Biochemist: The target is a hydrolase from Actinomycetes, or possibly one domain of it: MRILAIGSHPDDIELGCGATLLKAREQGARLALLVLTDGRLGPGDPHLRDREQQAAARQLGARLYRGGFRDGELAHDAALTRRIEDVLAEFRPDLVLTHAPADSHQDHRAAARATVAAARTHPHLLHYEGPTTLDFQPTVYSDVTGHVPGKLALLRHHLSQVVGSRRVDLDALAAQARFRGFQGRLEDAEAFTATRSLLSLGVPAAALPRQVTA

The starting design is a 70-residue minibinder: GASFSSLEELRDILRRASDEDRLVLEVDVNSPDFQAFLRAIYDSDDFEVTAIPYDKEKKNATVYLEKRRR

This is the structural model for those sequences.
């Protein structure tokens, strides 16, 4: 299975789906990250932010693609859509993950909309949440039980964001995973909405975690 | 872990440790040079960052490095 996660700024992907990516890697998935901007409006300089993202990607075993756009300047236009299409064509993912489209951050909205447009023929497109996500009504829950410590370790590579600004609150992320776990009848979860997902009726039931009872 | 208070000290530690398989640094998170320290650590030719077991209650970030494989 090949998974492409798309985020606007360094750290967005790990915030939204870092535990899911760790679990998928552990199960033999091939991972790629597309980080669209340089994060220059946050604390730290763009070079530091890029190195932090490289360290997180290395720990994931993920290929890192860069969008080449500036923080705060994403627009749903031909250039953004084409860049995402180029990465889709090169990596050929089975699953695409990106921001939820309702978001107070303009870059997140642009990235989500451009990804929907670029991936219009892809069978699986899911949307992760983050601190700026609005009106999030998840219907897909990824069981990340046992992977939350690893998610937090990924985010610590973004140390300039953990220490320097409150943009990454590790305690809040652990609590979020616990709450979404409770909603999903799991211990810990990452939650998603879907633009598209194909239902498979041939999947063997033997590995399904249906054993959780009250 | 090795402590330092300037970029010059940090670069000297990295240079002297170039033959080591592993290095542990204690980075003062309240230093006015904190961002510059992180940049110098990540830009090391000899080492890559492998873990940062940071707790928000600590004054230092403990940065674990391993020698880059070549």
């Amino acid at each position: 299975m090949r998974i492409l996660a798309i985020g606007s700024h360094p750290d967005d992907i790990e915030l939204g789906c870092g535990a899911t990516l760790l679990k998928a890697r552990e199960q033999g998935a091939r991972l790629a990250l597309l980080v669209l901007t340089d994060g220059r409006l946050g604390p730290g300089d763009p070079h530091l932010r890029d190195r932090e993202q490289q360290a997180a990607a290395r720990q994931l075993g993920a290929r890192l693609y860069r969008g080449g756009f500036r923080d705060g300047e994403l627009a749903h236009d031909a250039a953004l859509t084409r860049r995402i299409e180029d990465v889709l064509a090169e990596f050929r993912p089975d699953l695409v993950l990106t921001h939820a489209p309702a978001d107070s951050h303009q870059d997140h909205r642009a990235a989500a909309r451009a990804t929907v447009a670029a991936a219009r023929t892809h069978p699986h497109l899911l949307h992760y949440e983050g601190p700026t996500t609005l009106d999030f009504q998840p219907t897909v829950y990824s069981d990340v039980t046992g992977h939350v410590p690893g998610k937090l370790a990924l985010l610590r590579h973004h140390l300039s964001q953990v220490v320097g600004s409150r943009r990454v609150d590790l305690d809040a992320l652990a609590a979020q995973a616990r709450f979404r776990g409770f909603q999903g009848r799991l211990e810990d979860a990452e939650a998603f909405t879907a633009t598209r997902s194909l239902l498979s009726l041939g999947v063997p039931a033997a590995a399904l975690p249906r054993q959780v009872t009250a | 872990g090795a402590s330092f208070s300037s970029l010059e000290e940090l670069r000297d530690i990295l240079r002297r440790a170039s033959d080591e398989d592993r290095l542990v640094l204690e980075v003062d998170v309240n230093s006015p040079d904190f961002q510059a320290f992180l940049r110098a650590i990540y830009d090391s030719d000899d080492f890559e960052v492998t873990a940062i077991p940071y707790d928000k209650e600590k004054k230092n970030a403990t940065v674990y490095l391993e020698k880059r494989r070549r």

Where do they meet?

Structural biologist: The binder's second helix lies against the target's helical residues His47, Leu48, Arg51 and Glu52, beside a loop carrying Asp45. Its second strand reaches the target's Arg58, Arg156 and Leu159. Every structure and change in binding here is computed, with nothing measured at the bench. We compare each design with the reference, the best so far.

Biochemist: Would skipping V29T with Q35E mean missing a better binder?

Structural biologist: Yes, it is predicted to bind better, and becomes the reference. Thr29, in a binder loop, rests against the target's Val163 as valine did. On the second helix, Gln35 touched the target's Leu48, whereas Glu35 hydrogen-bonds to the backbone of its Gly44. That bond may help, but the substitutions come together, so neither can take the credit.

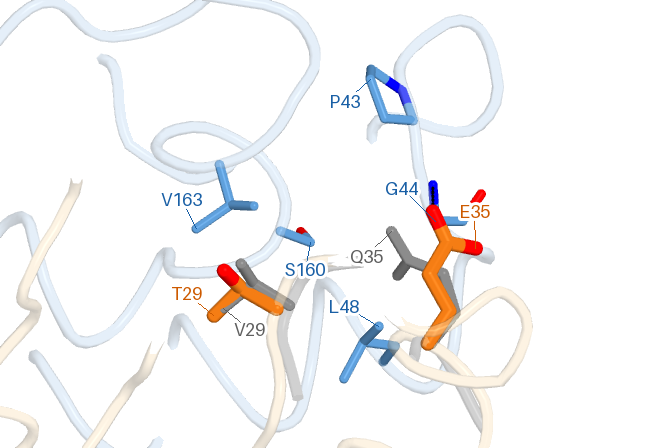
Q35E and V29T near the target's Gly44, Leu48 and Val163, with old side chains gray, new ones orange and target residues blue. Throughout, dashed lines are the polar contacts of just the one model drawn; some don't hold up in repeat predictions, and the text doesn't count them.

Biochemist: What happens to binding with R39N and Y42E?

Structural biologist: It is predicted to deteriorate sharply, with no reliable pose. Both sit on the second helix. Arg39 forms a salt bridge with the target's Asp45, while Tyr42 lies against its Leu48, Arg51 and Glu52 and hydrogen-bonds to its His157 backbone. Glutamate would replace that broad ring with a charge near Glu52, which is probably unfavorable.

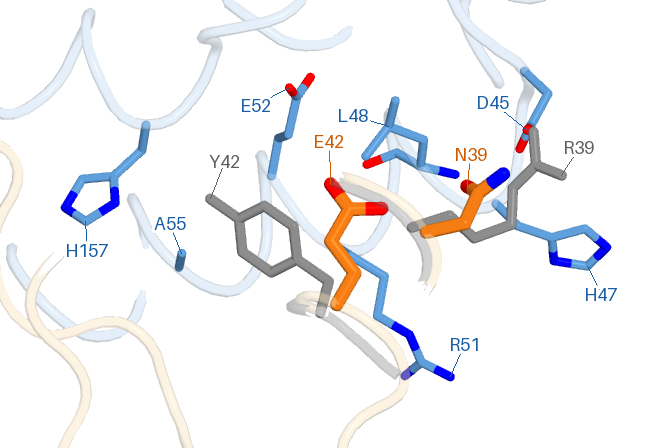
Y42E and R39N laid onto the earlier pose, near the target's Asp45, Leu48, Arg51 and Glu52.

Biochemist: Do S5R and R39S confer improved recognition of the target?

Structural biologist: No, predicted recognition is about the same, so the reference stands. Position 5, in a loop, makes no lasting contact either way. Ser39 gives up the salt bridge and only grazes the target's Asp45 and Leu48, suggesting that this bridge is dispensable.

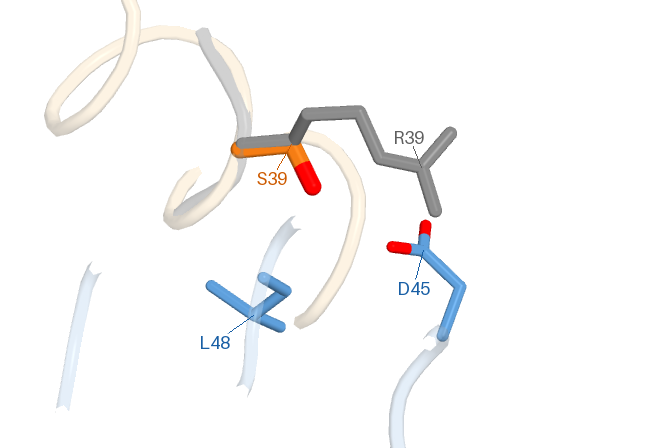
R39S beside the target's Asp45 and Leu48.

Biochemist: Relative to the reference, would K58E with K67R raise or lower binding?

Structural biologist: Lower it, the predictions say. Neither lysine held the target, nor does Arg67 on the third strand. Glu58, in a binder loop, gains a salt bridge to the target's Arg156, but the binder's Tyr54 leaves the target's Val162 and Val163 for Leu152. The lost hydrophobic packing may outweigh the new charge pair.

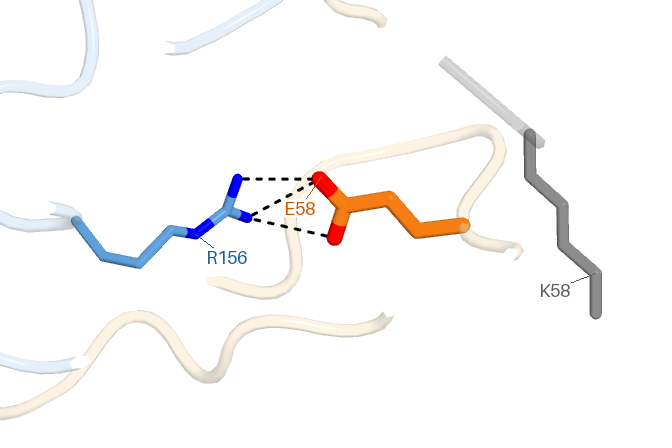
K58E by the target's Arg156, with the old binder laid onto the new pose.

Biochemist: Will E35D and R39N let the binder engage more strongly?

Structural biologist: No, less strongly in the model. The shorter Asp35 loses the hydrogen bond to the target's Gly44 and settles against Leu48, a poor partner for a charge. Asn39 keeps a hydrogen bond to the target's Asp45 in place of the salt bridge. Since serine was tolerated at 39, I suspect position 35.

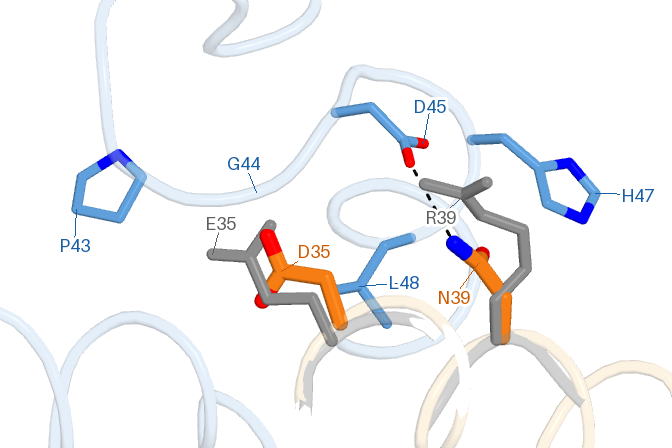
E35D and R39N near the target's Gly44, Asp45 and Leu48.

Biochemist: I'm tempted to drop Y42M from the panel. Would I miss a better binder?

Structural biologist: No, drop it; predicted binding falls steeply and no convincing pose emerges. Methionine is hydrophobic, but lacks the flat ring that covers the target's Leu48, Arg51 and Glu52, and the hydroxyl that could bond to its His157 backbone. Hydrophobicity alone seems insufficient here.

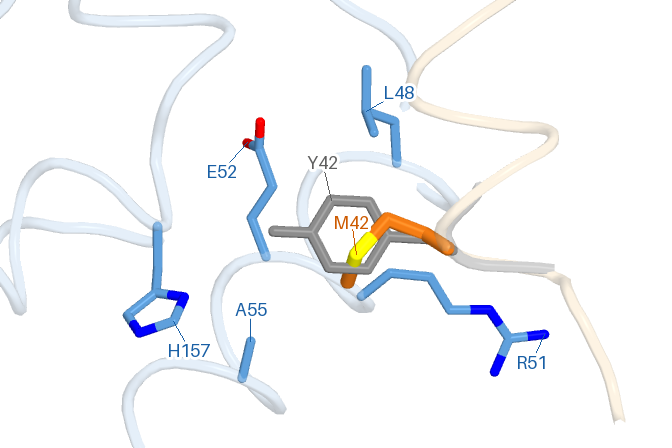
Y42M laid onto the earlier pose, among the target's Leu48, Arg51, Glu52 and His157.

Biochemist: What happens when the binder carries E35L?

Structural biologist: Predicted binding improves, making this the new reference. Leucine gives up glutamate's hydrogen bond to the target's Gly44 and nestles against Pro43, Gly44 and Ser160. This uncharged patch apparently rewards nonpolar packing, perhaps also because leucine sheds water more easily than a carboxylate.

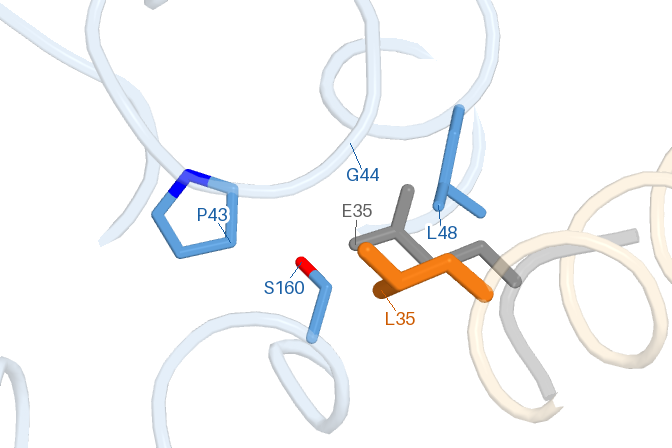
E35L by the target's Pro43, Gly44 and Ser160.

Biochemist: Do L38E and A51L improve recognition?

Structural biologist: No, it is predicted to worsen greatly. Leu38, on the second helix, sits against the target's Leu48, Leu159 and Ser160. Glu38 gains a hydrogen bond to the Ser160 backbone, but puts a charge between those leucines and near the target's Glu52, which is probably costly. On the second strand, position 51 only brushes the target with either side chain, though leucine's bulk may contribute.

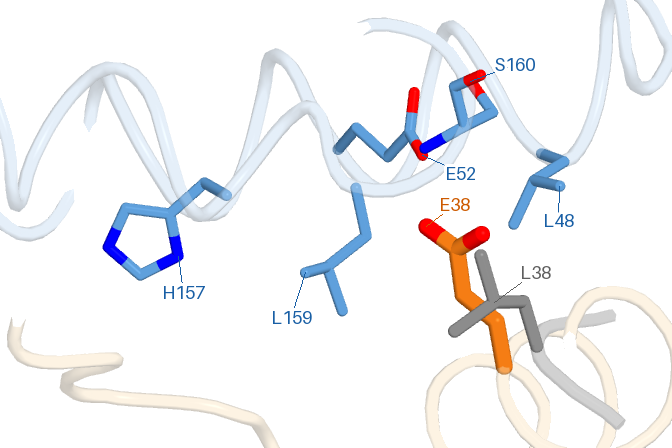
L38E among the target's Leu48, Glu52, Leu159 and Ser160.

Biochemist: Would E48N with A61M be expected to raise or lower binding?

Structural biologist: Lower it, by a wide margin, leaving no dependable pose. Asparagine cannot reproduce the salt bridge from Glu48, on the second strand, to the target's Arg58. Ala61, on the third strand, just skims the target's Leu159, and methionine might crowd it. Either substitution could be responsible.

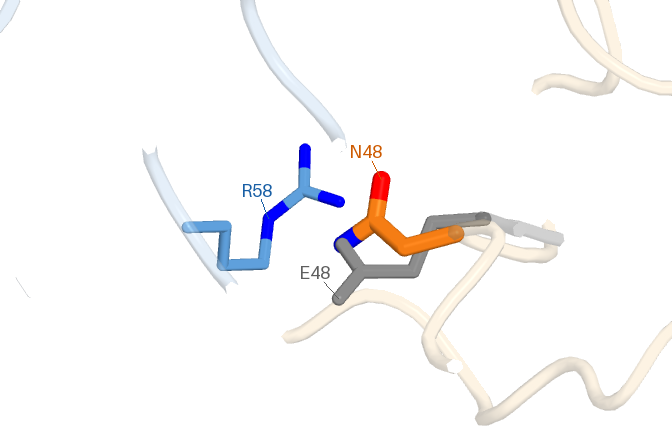
E48N beside the target's Arg58.

Biochemist: Will R39D make the binder engage more strongly?

Structural biologist: No, it is predicted to engage less strongly. The salt bridge to the target's Asp45 gives way to two neighboring negative charges. Given that serine was tolerated, repulsion is a likelier cause than the missing bridge.

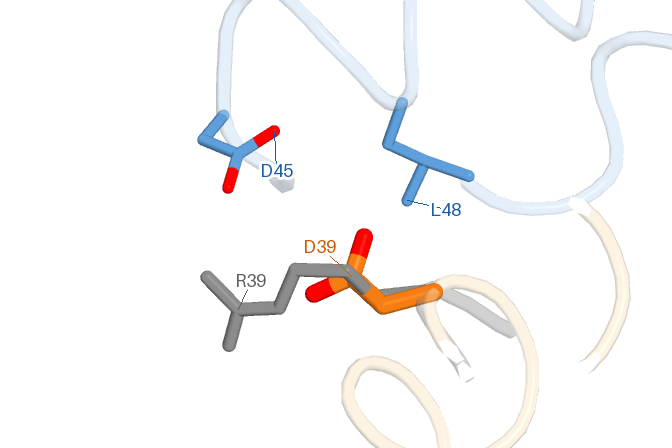
R39D near the target's Asp45 and Leu48.

Biochemist: If I leave out Y42N, do I miss a better binder?

Structural biologist: No, predicted binding declines drastically, without a trustworthy pose. Asparagine can hydrogen-bond, but is probably too short to cover the target's Leu48, Arg51 and Glu52 while reaching its His157 backbone, as tyrosine does.

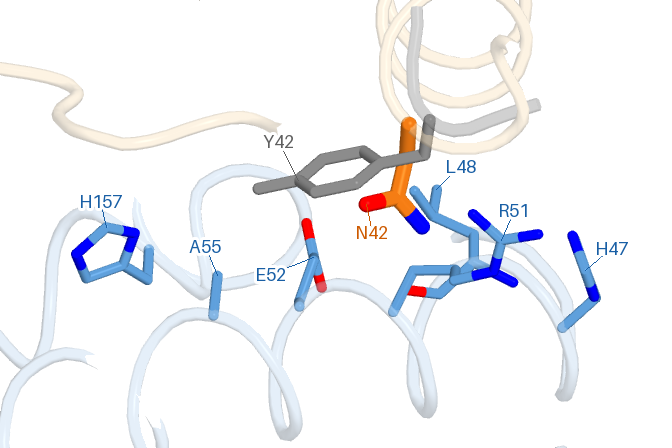
Y42N laid onto the earlier pose, near the target's Leu48, Arg51, Glu52 and His157.

Biochemist: What happens to binding with E48D and I52F?

Structural biologist: It deteriorates greatly in the model. Asp48 keeps the salt bridge to the target's Arg58. Phe52, on the same strand, retains isoleucine's contacts with the target's Arg156 and Leu159 and adds His157. The binder's Tyr42 loses a backbone hydrogen bond to the target's Arg51, hinting at a shifted fit, but the contacts don't explain so large a decline.

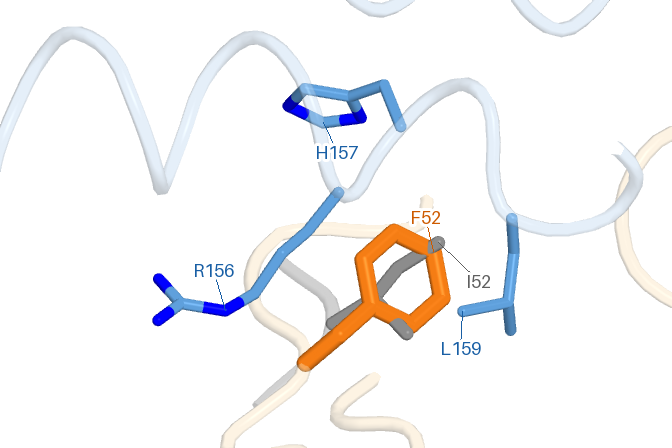
I52F by the target's Arg156, His157 and Leu159.

Biochemist: Do L35F and A51M confer better recognition?

Structural biologist: No, predicted recognition worsens. Phe35 keeps leucine's contacts with the target's Pro43, Gly44 and Ser160 and adds Leu48, while Met51, like alanine, scarcely reaches its His157. The contacts offer no clear cause, although either larger side chain might fit less comfortably.

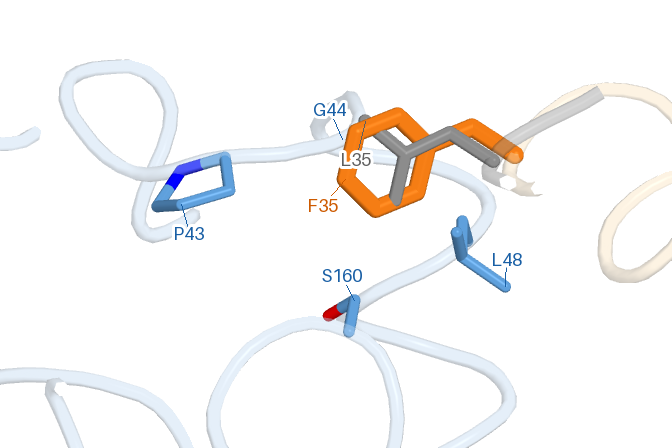
L35F among the target's Pro43, Gly44, Leu48 and Ser160.

Biochemist: Against the reference, would Y42H raise or lower binding?

Structural biologist: It is expected to lower it severely, and no credible pose is found. Histidine keeps an aromatic ring, but a smaller, more polar one. It probably cannot both cover the target's Leu48 and span the distance to its His157 backbone.

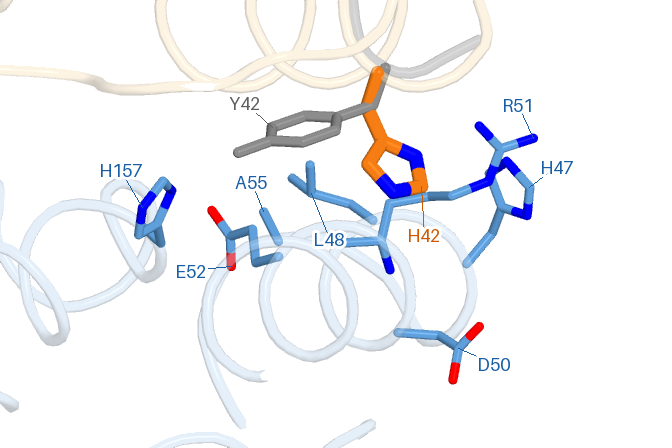
Y42H laid onto the earlier pose, near the target's Leu48, Arg51, Glu52 and His157.

Biochemist: Will P53E and R70Q let the binder engage more strongly?

Structural biologist: Yes, more strongly by prediction, and this becomes the reference. On the second strand, Pro53 hardly met the target's Arg156, whereas Glu53 forms a salt bridge with it. Position 70, at the binder's tail, has no stable contact either way. The bridge is the likelier explanation, though the substitutions are not separated.

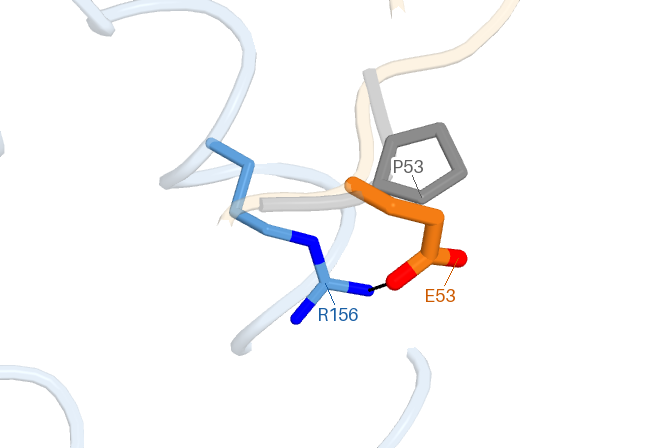
P53E beside the target's Arg156.

Biochemist: Would dropping Y42W with E53K cost me a better binder?

Structural biologist: No, modelled binding declines steeply. Trp42 still covers the target's Leu48, Arg51 and Glu52 and reaches Ala55, but loses the hydrogen bonds to Arg51 and His157. Lys53 forfeits the salt bridge to the target's Arg156, and the binder's Ile52 loses its backbone hydrogen bond to that arginine. Both substitutions plausibly hurt.

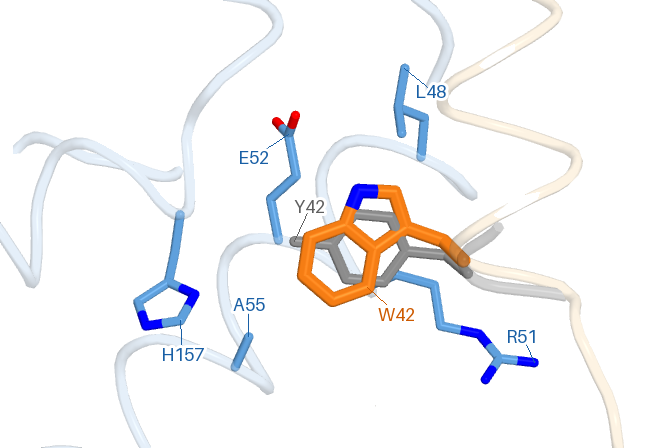
Y42W among the target's Leu48, Arg51, Glu52, Ala55 and His157.

Biochemist: What happens with L35E and E53P?

Structural biologist: Predicted binding deteriorates greatly. Both restore earlier residues. Glu35 trades leucine's packing for the hydrogen bond to the target's Gly44, and Pro53 loses the salt bridge to its Arg156, with the Ile52 backbone bond going too. Gln70 remains and evidently cannot compensate, consistent with Leu35 and Glu53 carrying the earlier gains.

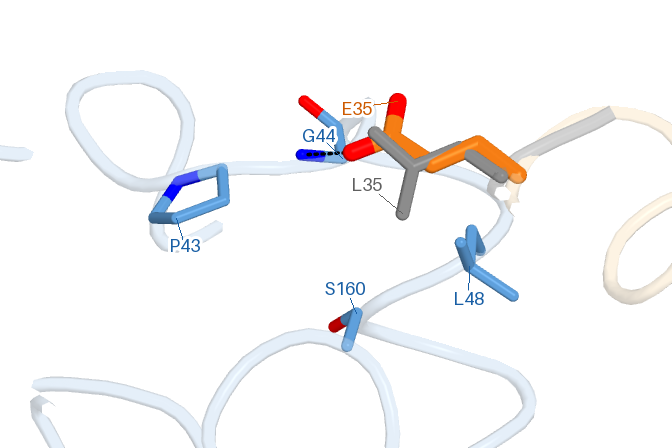
L35E near the target's Pro43, Gly44 and Ser160.

Biochemist: Does R68A improve recognition?

Structural biologist: No, predicted recognition is essentially unaffected, and the reference stays. Arg68, in the binder's terminal loop, lies near the target's Arg51, while alanine makes no lasting contact. Any repulsion between the arginines seems to cost little, perhaps because the tail can move.

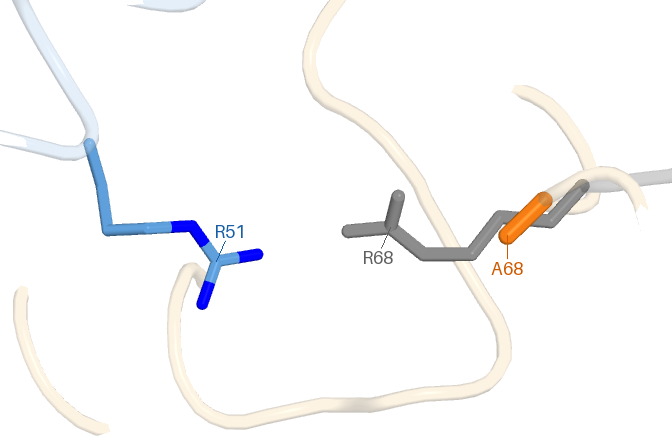
R68A near the target's Arg51.

Biochemist: Which design comes out best overall?

Structural biologist: The one carrying V29T, Q35L, P53E and R70Q, predicted to bind far better than the start, with a confidently modelled interface: GASFSSLEELRDILRRASDEDRLVLEVDTNSPDFLAFLRAIYDSDDFEVTAIEYDKEKKNATVYLEKRRQ

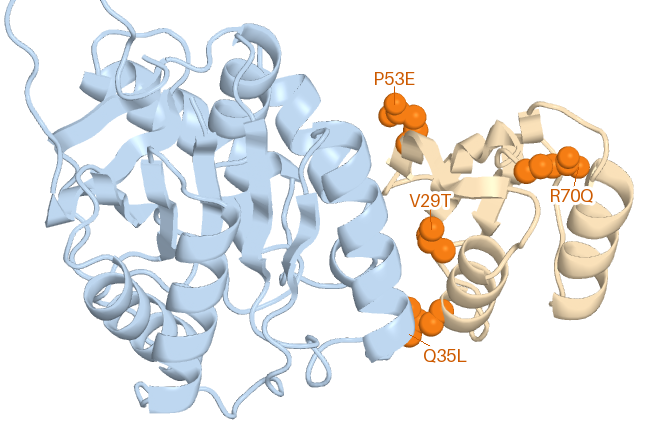
The final complex, with the target pale blue, the binder pale orange and side chains differing from the start as orange spheres.

Biochemist: So what does this target want from a binder?

Structural biologist: Above all, the predictions favor tyrosine at binder position 42, with a ring against the target's Leu48, Arg51 and Glu52 and a hydrogen bond to its His157 backbone. They favor leucine at 35 for the target's Pro43, Gly44 and Ser160, and apparently at 38 between its Leu48 and Leu159. The binder's Phe34, Ile52 and Tyr54 complete the packing around Leu159.

Around that core, the best design pairs binder Glu53 with the target's Arg156, Glu48 with Arg58, and Asp43 with Arg51, though none is tested alone. Binder positions 39 and 68 look more forgiving. The predictions argue against replacing Tyr42, putting an acid at 39 beside the target's Asp45 and, less certainly, burying a charge at 38 or adding bulk at 51, 52 or 61. An extra contact is no guarantee of better predicted binding.